# Nanobody design against the YcfA-like protein

Target, the YcfA-like protein: MSKLPVISGKECIKALKKVGFVVFRQRGSHITMIREDPQCQVTIPNHKTVAKGTLRAIIRQADLTVDEFTKLL

Starting nanobody, numbered sequentially along the chain: QVQLVESGGGSVQAGGSLRLSCAASGKTSSIRIMGWFRQAPGKEREGVAALAVRTGGTYYADSVKGRFTVSLDNAKNTVYLQMNSLKPEDTALYYCAAVVFSGSLGYLVDQESYWGQGTQVTVSA

Folding the sequences together gives this model.
């Protein structure tokens, strides 16, 4: 089981852009990103540290493994 | 190199409808996502609707779901925003945007975004 990284919302957004997510909307501290194919929408808390449960959910929604996501960092 | 030109803005009474158009020219075959953003005075620009060009998938802000429809005419390289049941809070400068992907290896991409000049929508109470 790969270790989940400790990262900011900005780092998470930057990583997801590399696999085709684009920023669609910001509402307060939350940023919505969308991906064309496979179609996906995720919401990223733009905090200095993304809670581990939240990050795990984002990675799962993006259809990535923790290892695959960590390589985008 | 993508150029985007919006049209169709104007003034309407609350409850009315408008249809925005955004014509794309240049290297349009590389566009992956087209969308509409808006900015009201004193507020941040926000996404309203987007369309994935290859799949036809659509995305909407919660505040416009059921009232706005984004669509694409590939033959004309034109994306539309049909705005129904307009409210005063929809008043904003509306921008068309396009996202182009580039990169090697098939799964890693670089992104570039292009923006139109904006078209004003004003909804009176």
């Amino acid at each position: 089981m790969s270790k989940l990284p400790v990262i900011s919302g900005k780092e998470c957004i930057k990583a997801l852009k590399k696999v085709g997510f684009v920023v669609f909307r910001q509402r307060g501290s939350h940023i919505t990103m969308i991906r064309e194919d496979p179609q996906c929408q995720v919401t990223i808390p733009n905090h200095k540290t993304v809670a581990k449960g939240t990050l795990r959910a984002i990675i799962r929604q993006a259809d990535l493994t923790v290892d695959e996501f960590t390589k985008l960092l | 190199q993508v150029q985007l030109v919006e049209s169709g803005g104007g003034s309407v009474q609350a409850g009315g409808s408008l249809r925005l158009s955004c014509a794309a020219s240049g290297k349009t075959s590389s566009i992956r996502i087209m969308g509409w953003f808006r900015q009201a005075p004193g507020k941040e620009r926000e996404g309203v609707a987007a369309l994935a060009v290859r799949t036809g998938g659509t995305y909407y802000a919660d505040s416009v779901k059921g009232r706005f429809t984004v669509s694409l005419d590939n033959a004309k390289n034109t994306v539309y925003l049909q705005m129904n049941s307009l409210k005063p809070e929809d008043t904003a400068l509306y921008y068309c945007a396009a996202v182009v992907f580039s990169g090697s290896l098939g799964y890693l991409v670089d992104q570039e975004s292009y923006w139109g000049q904006g078209t004003q929508v004003t909804v009176s109470a």

All structures and changes in binding described here are computed predictions, not laboratory measurements.

1. The first candidate, A50→F/Y59→T in CDR2, is computed to be neutral. The larger F50 keeps alanine's contact with target F24 and also reaches V22. T59 still lies against target I34, adds F24 and hydrogen-bonds to Q39, but lacks the tyrosine's bond to the R35 backbone. Binder R54 and L108 also lose their contacts with target E36 and K18, respectively. Gains and losses may cancel, and the starting design remains the baseline.

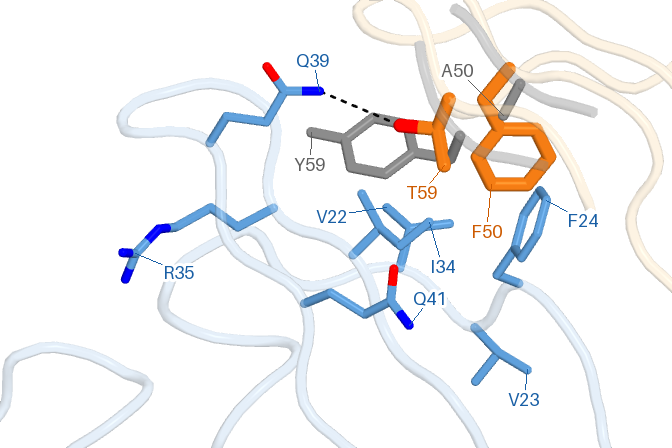
Y59→T and A50→F near target V22, F24, I34, R35 and Q39, with old side chains in gray, new ones in orange and target residues in blue. Here and below, any dashes link polar atoms that lie close in one sampled model; the discussion ignores those that don't recur across predictions.

2. R54→I/V109→Q is computed to be unfavorable. In the baseline, R54 in CDR2 rests on target E36 and bonds to it through the backbone, while V109 in CDR3 pairs backbone to backbone with target K18. The candidate has no reliably predicted pose, so its contacts cannot be read. Removing a positive charge beside an acidic target loop is one possible cause.

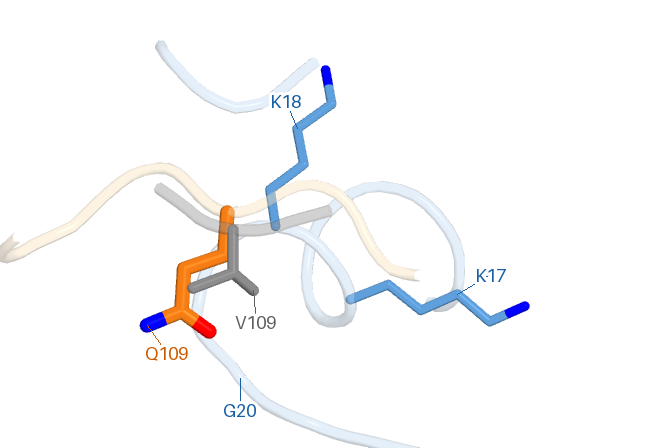
V109→Q with target K17, K18 and G20.

3. A52→V/Y107→K is computed to be favorable. V52 in CDR2 lies against target E36 as alanine did, with more nonpolar surface to offer. Position 107 in CDR3 only grazes target K18 before and after. Binder R54 lets go of E36, but T58 gains a backbone hydrogen bond to target Q39, and Y59 now meets target C40 and bonds to its backbone. A better-seated CDR2 may explain the gain, though neither mutation is tested alone. Both enter the baseline.

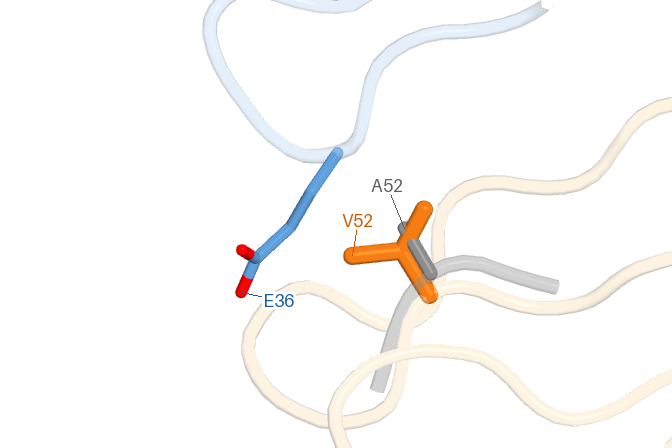
A52→V beside target E36.

4. The pair I33→V/Y59→L is computed to be unfavorable. Shortening I33 in CDR1 removes its contact with target E36 and leaves little with V22. L59 retains target F24 and I34, but loses Q39, C40 and the bonds to the R35 and C40 backbones. The salt bridge from framework E46 to target R25 also disappears. Leucine seems able to replace only the nonpolar part of tyrosine's role.

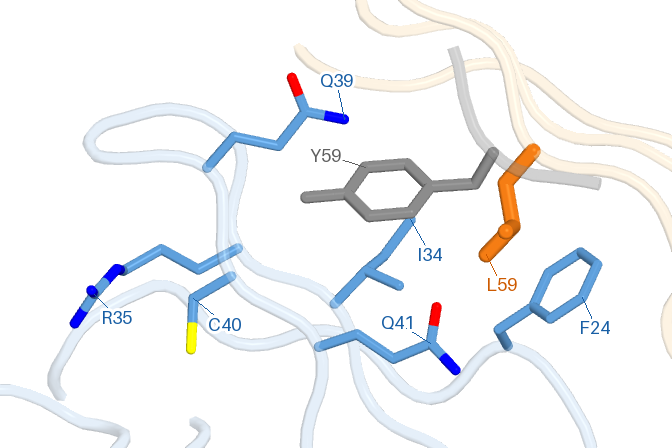
Y59→L among target F24, I34, R35, Q39 and C40.

5. K107→G/Q111→R, both in CDR3, is computed to be strongly unfavorable. K107 has little contact to lose, whereas Q111 lies against target K17 and hydrogen-bonds to the backbones of K17 and F21. No dependable pose emerges for the candidate. Losing those bonds may matter in this loop arrangement, and glycine may loosen the loop, but the two effects cannot be separated.

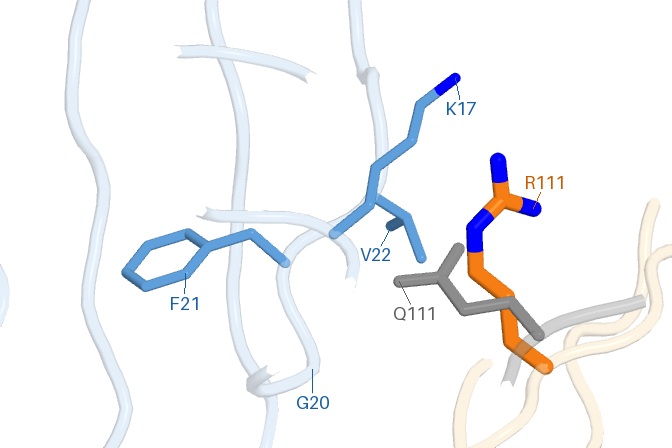
Q111→R with target K17, G20, F21 and V22.

6. With V109→E/Q111→T, the result is computed to be strongly unfavorable, and the pose is too uncertain to interpret. The mutations replace the CDR3 residues that bond to the target backbone, V109 at K18 and Q111 at K17 and F21. Threonine is probably too short to reproduce glutamine's bonds, and the nearby lysines evidently do not guarantee a benefit from adding glutamate.

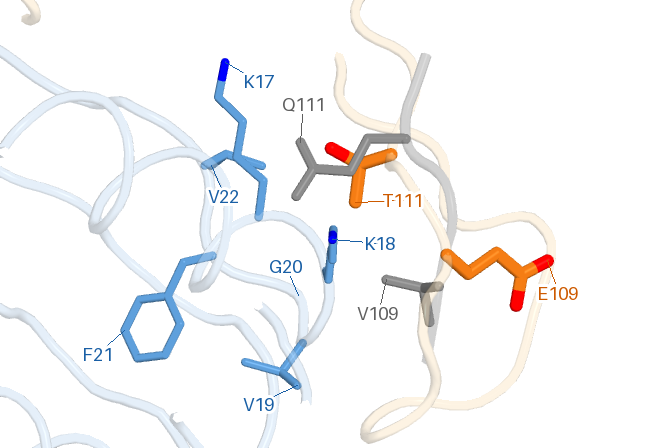
Q111→T and V109→E near target K17, K18 and F21.

7. R32→K/V52→I/G57→Y/L108→F is computed to be unfavorable. K32 in CDR1 still touches target E36 but lacks arginine's salt bridge, although binder R54 forms one instead. I52 and Y57 both press on target Q39, and F108 moves from target K18 to L72. Meanwhile, binder T58 and Y59 lose their bonds to target Q39 and R35, and E46 loses its bridge to target R25. The extra bulk may push CDR2 out of its hydrogen-bonding position.

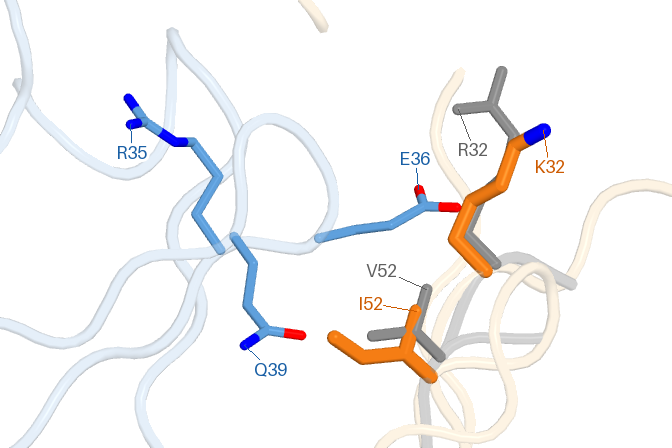
V52→I and R32→K with target R35, E36 and Q39.

8. V52→P/T58→Q in CDR2 is computed to be unfavorable. Proline keeps the contact with target E36, but Q58 loses the backbone bond to target Q39. Binder R54 trades its salt bridge with target D37 for contacts with E36, and framework A61 leaves target R25. Since the bond at 58 uses the binder's backbone, its loss suggests a shifted loop, perhaps owing to proline's rigidity.

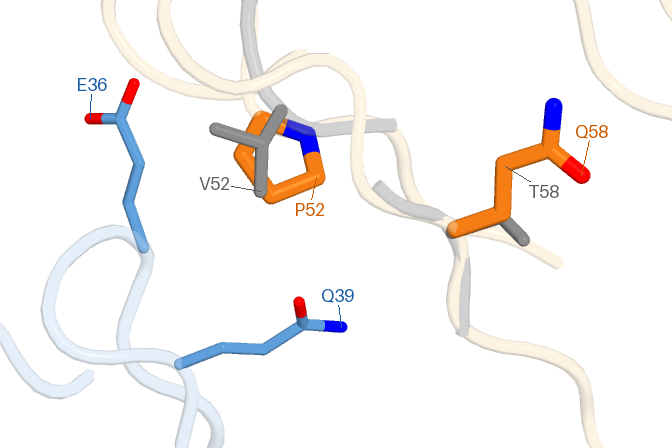
V52→P and T58→Q near target E36 and Q39.

9. The candidate carrying Y59→R/L108→F is computed to be unfavorable. R59 keeps target I34 and hydrogen-bonds to Q41, but gives up the rest of tyrosine's contacts, including the bonds to the R35 and C40 backbones. F108 leaves target K18 for V19 and L72, and binder R32 and I33 no longer lie against target E36. A flexible, charged side chain seems a poor substitute for the flat ring at 59.

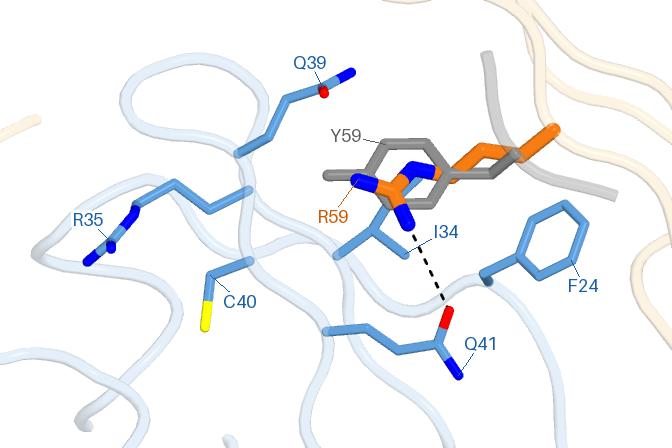
Y59→R among target I34, R35, C40 and Q41.

10. V52→N/L105→E is computed to be unfavorable. N52 adds hydrogen bonds to target E36, including its backbone, while position 105 in CDR3 makes no lasting contact in either form. Binder Y59 gains a bond to target Q39 but slips off C40, and T58 loses its own bond to Q39. New polar contacts may not repay the cost of burying an amide and disturbing its neighbors.

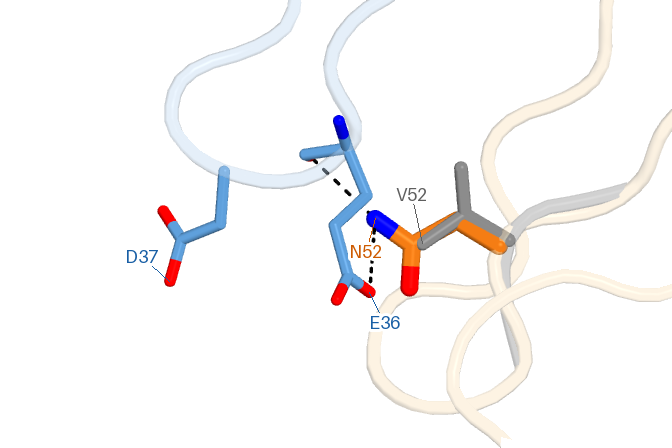
V52→N beside target E36 and D37.

11. Together, I33→M/G57→I/Y59→D/F101→M are computed to be unfavorable. D59 forms a salt bridge with target R25 and binder D62 forms one with target R27, but tyrosine's hold on target I34, R35, Q39 and C40 is gone. I57 leans on target Q39, M33 loses E36 and M101 loses V22. The framework also gives up the E46 bridge to target R25 and the backbone pairing of G47 with target F24. The new charge pairs apparently cannot make up for these losses.

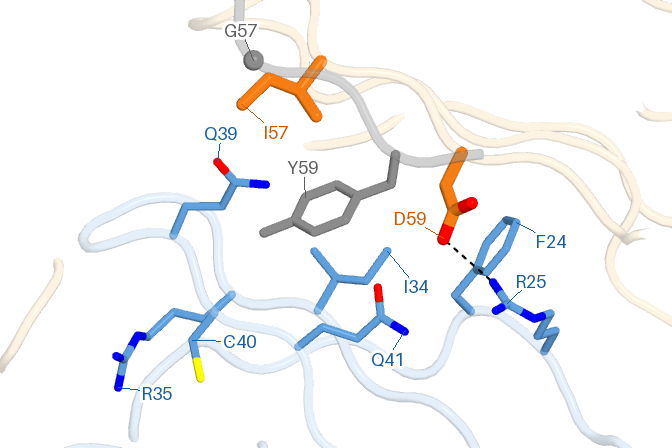
Y59→D and G57→I with target F24, R25, I34 and Q39.

12. G57→L/F101→L is computed to be unfavorable. L101 in CDR3 only brushes target G20, where phenylalanine covered G20 and V22. L57 contacts target Q39 and binder R54 gains a bridge to target E36, but T58 and Y59 lose their bonds to target Q39 and R35. Those same bonds vanish in candidate 7, which also enlarges position 57, hinting that glycine leaves CDR2 room to settle.

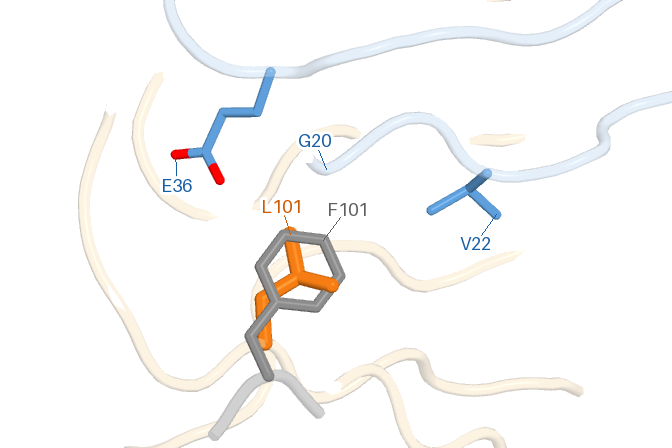
F101→L near target G20, V22 and E36.

13. L108→I/E112→F in CDR3 is computed to be strongly favorable. E112 has no lasting target contact, whereas F112 rests on target V22. I108 keeps target K18 and adds K17. The interface rearranges: binder I33 and F101 leave V22, Q111 meets it and bonds to the target V23 backbone, and Y59 extends to target Q41. Covering a nonpolar valine with an aromatic ring is a plausible source of the gain, although I108 may contribute. This candidate becomes the baseline.

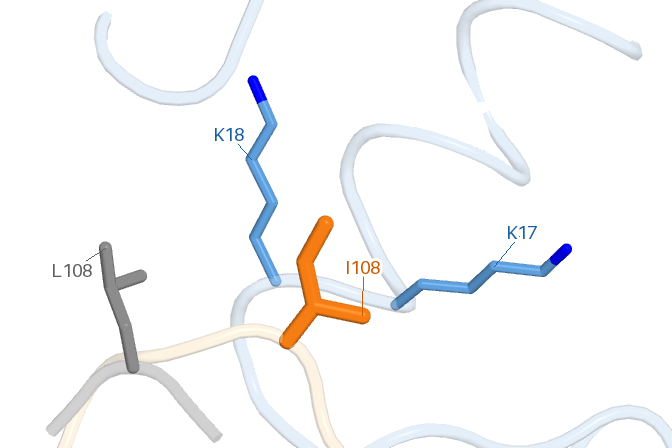
L108→I with target K17 and K18, the old binder laid onto the new pose.

14. M34→L/L105→T/I108→L/Q111→R is computed to be favorable. Positions 34 in CDR1 and 105 in CDR3 have no persistent target contact before or after. The restored L108 sits on target G20 rather than K17 and K18. R111 gives up glutamine's backbone bonds and only skims target V22, while binder D110 takes up contact with target K17. These contacts do not readily explain the gain. Q111→R also appears in the strongly unfavorable candidate 5, so its effect may depend on the surrounding loop. All four mutations join the baseline.

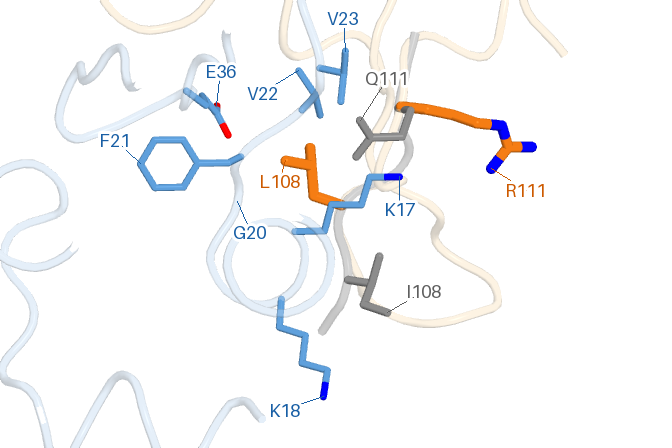
Q111→R and I108→L near target K17, K18, G20, F21, V22 and V23.

15. T58→R/D110→E is computed to be unfavorable. R58 keeps the backbone bond to target Q39, and E110 stays against target K17, so the contacts offer no explanation. Both new side chains are longer and more flexible, which could carry a cost when they gain nothing at the interface.

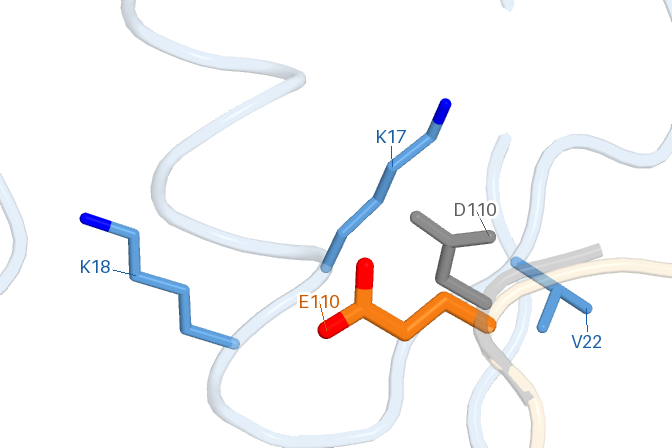
D110→E beside target K17, K18 and V22.

16. For A50→P/T58→S in CDR2, the effect is computed to be strongly unfavorable. P50 keeps target F24 and adds I34, but S58 loses the bond to target Q39. Binder V52 and R54 pick up contacts, yet the R32 salt bridge to target E36, the Y59 bond to target R35 and the L108 contact with target G20 all go. Proline lacks a backbone NH and may distort the strand leading into CDR2.

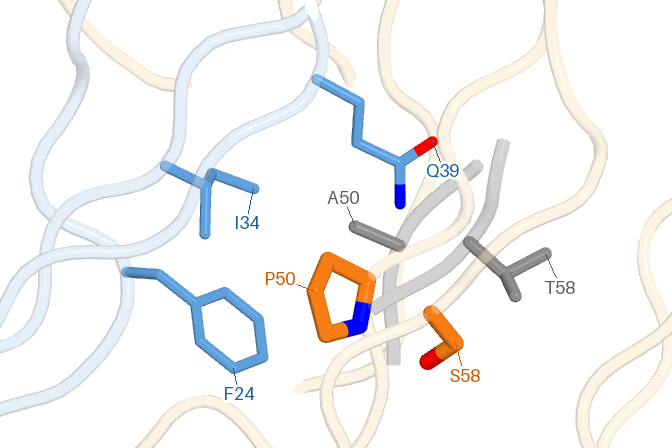
A50→P and T58→S with target F24, I34 and Q39.

17. D110→G/R111→M in CDR3 is computed to be unfavorable. Without a side chain, G110 comes only lightly against target K17, F21 and V22, where aspartate rested on K17. M111 is as marginal at V22 as arginine was. The lost contact or a more flexible loop could be responsible, as could the removal of two charges.

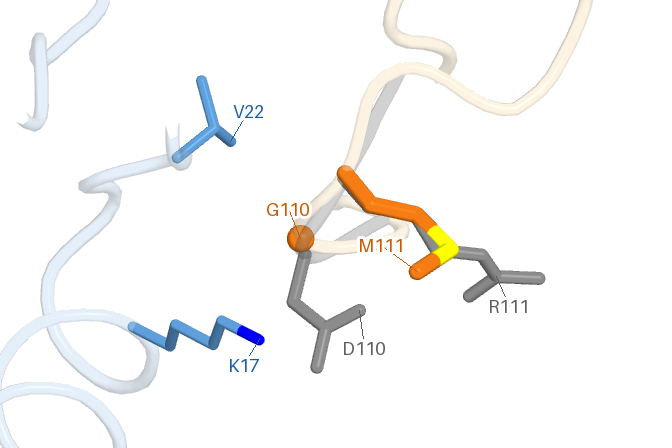
D110→G and R111→M near target K17 and V22.

18. I33→L/R54→T/L108→Y/R111→K is computed to be strongly unfavorable. L33 still meets target E36, Y108 still covers G20, and K111 remains at the fringe of V22. The clear difference is that T54 cannot make arginine's salt bridge with target D37. This suggests that the charge matters, in keeping with candidate 2, though the other mutations may share in so large a drop.

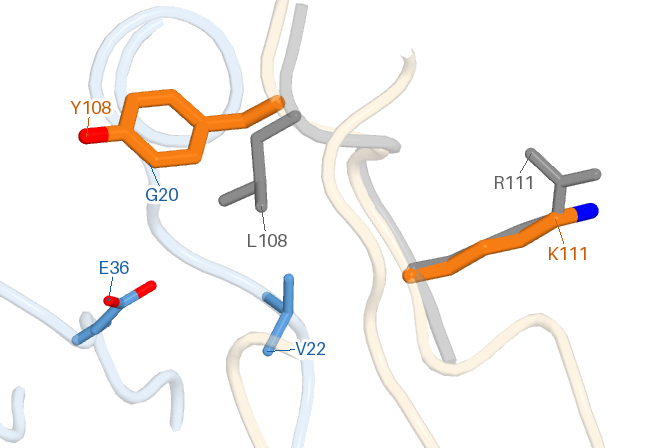
L108→Y and R111→K with target G20, V22 and E36.

19. V52→H/Y59→H/V99→L/V109→G is computed to be strongly unfavorable. H59 keeps target I34 and Q39 and bonds to Q41, but loses C40 and the bonds to the R35 and C40 backbones. H52 stays on target E36, while binder R32 and I33 no longer rest there and framework F37 leaves target F24. L99 and G109 in CDR3 change little at target V22. Histidine may be too short at 59 and too bulky at 52.

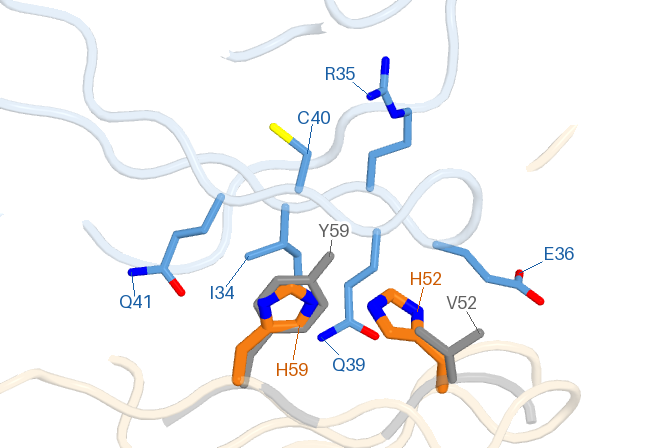
Y59→H and V52→H among target I34, R35, E36, Q39, C40 and Q41.

The best design is candidate 14, which carries M34→L/A52→V/L105→T/Y107→K/Q111→R/E112→F. Relative to the start, it is computed to be strongly favorable, and its interface is predicted with confidence.

Final sequence: QVQLVESGGGSVQAGGSLRLSCAASGKTSSIRILGWFRQAPGKEREGVAALVVRTGGTYYADSVKGRFTVSLDNAKNTVYLQMNSLKPEDTALYYCAAVVFSGSTGKLVDRFSYWGQGTQVTVSA

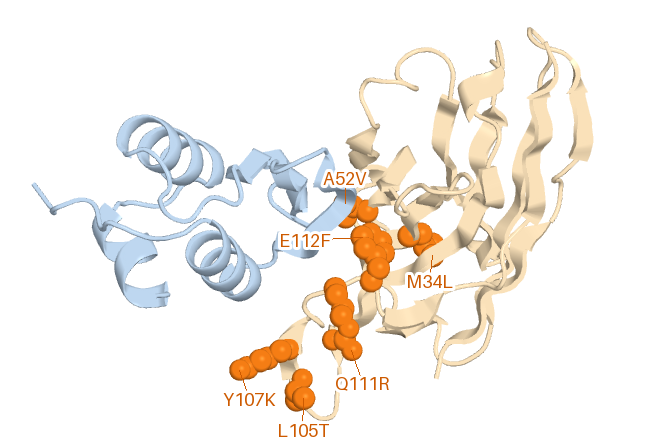
The final complex, with the target in pale blue, the binder in pale orange and side chains that differ from the start as orange spheres.

The predictions favor nonpolar cover for the target strand containing V22 and F24. Binder V99 and an aromatic F112 cover V22, while F37 and A50 meet F24 and G47 pairs with its backbone. Nearby, binder A61 contacts target R25, L108 rests on target G20, and D110 lies against target K17. Leucine or isoleucine suits position 108, whereas every candidate with an aromatic residue there is computed to be unfavorable.

At the target's acidic loop, the predictions favor binder R32 paired with E36 and R54 paired with D37, supported by I33 and a compact, nonpolar V52. Binder Y59 has the broadest role, lying across target I34, Q39, C40 and Q41 while bonding to the R35 and C40 backbones, and no tested replacement reproduces this. Next to it, the models prefer glycine at 57 and threonine at 58, whose backbone bonds to target Q39.

The computed results argue against proline at binder positions 50 and 52, larger or polar replacements for V52, bulk at 57, and new salt bridges gained at the expense of backbone hydrogen bonds. CDR3 preferences, especially at 111, appear to depend on the rest of the loop. Because every candidate combines mutations, each single-position preference remains an inference.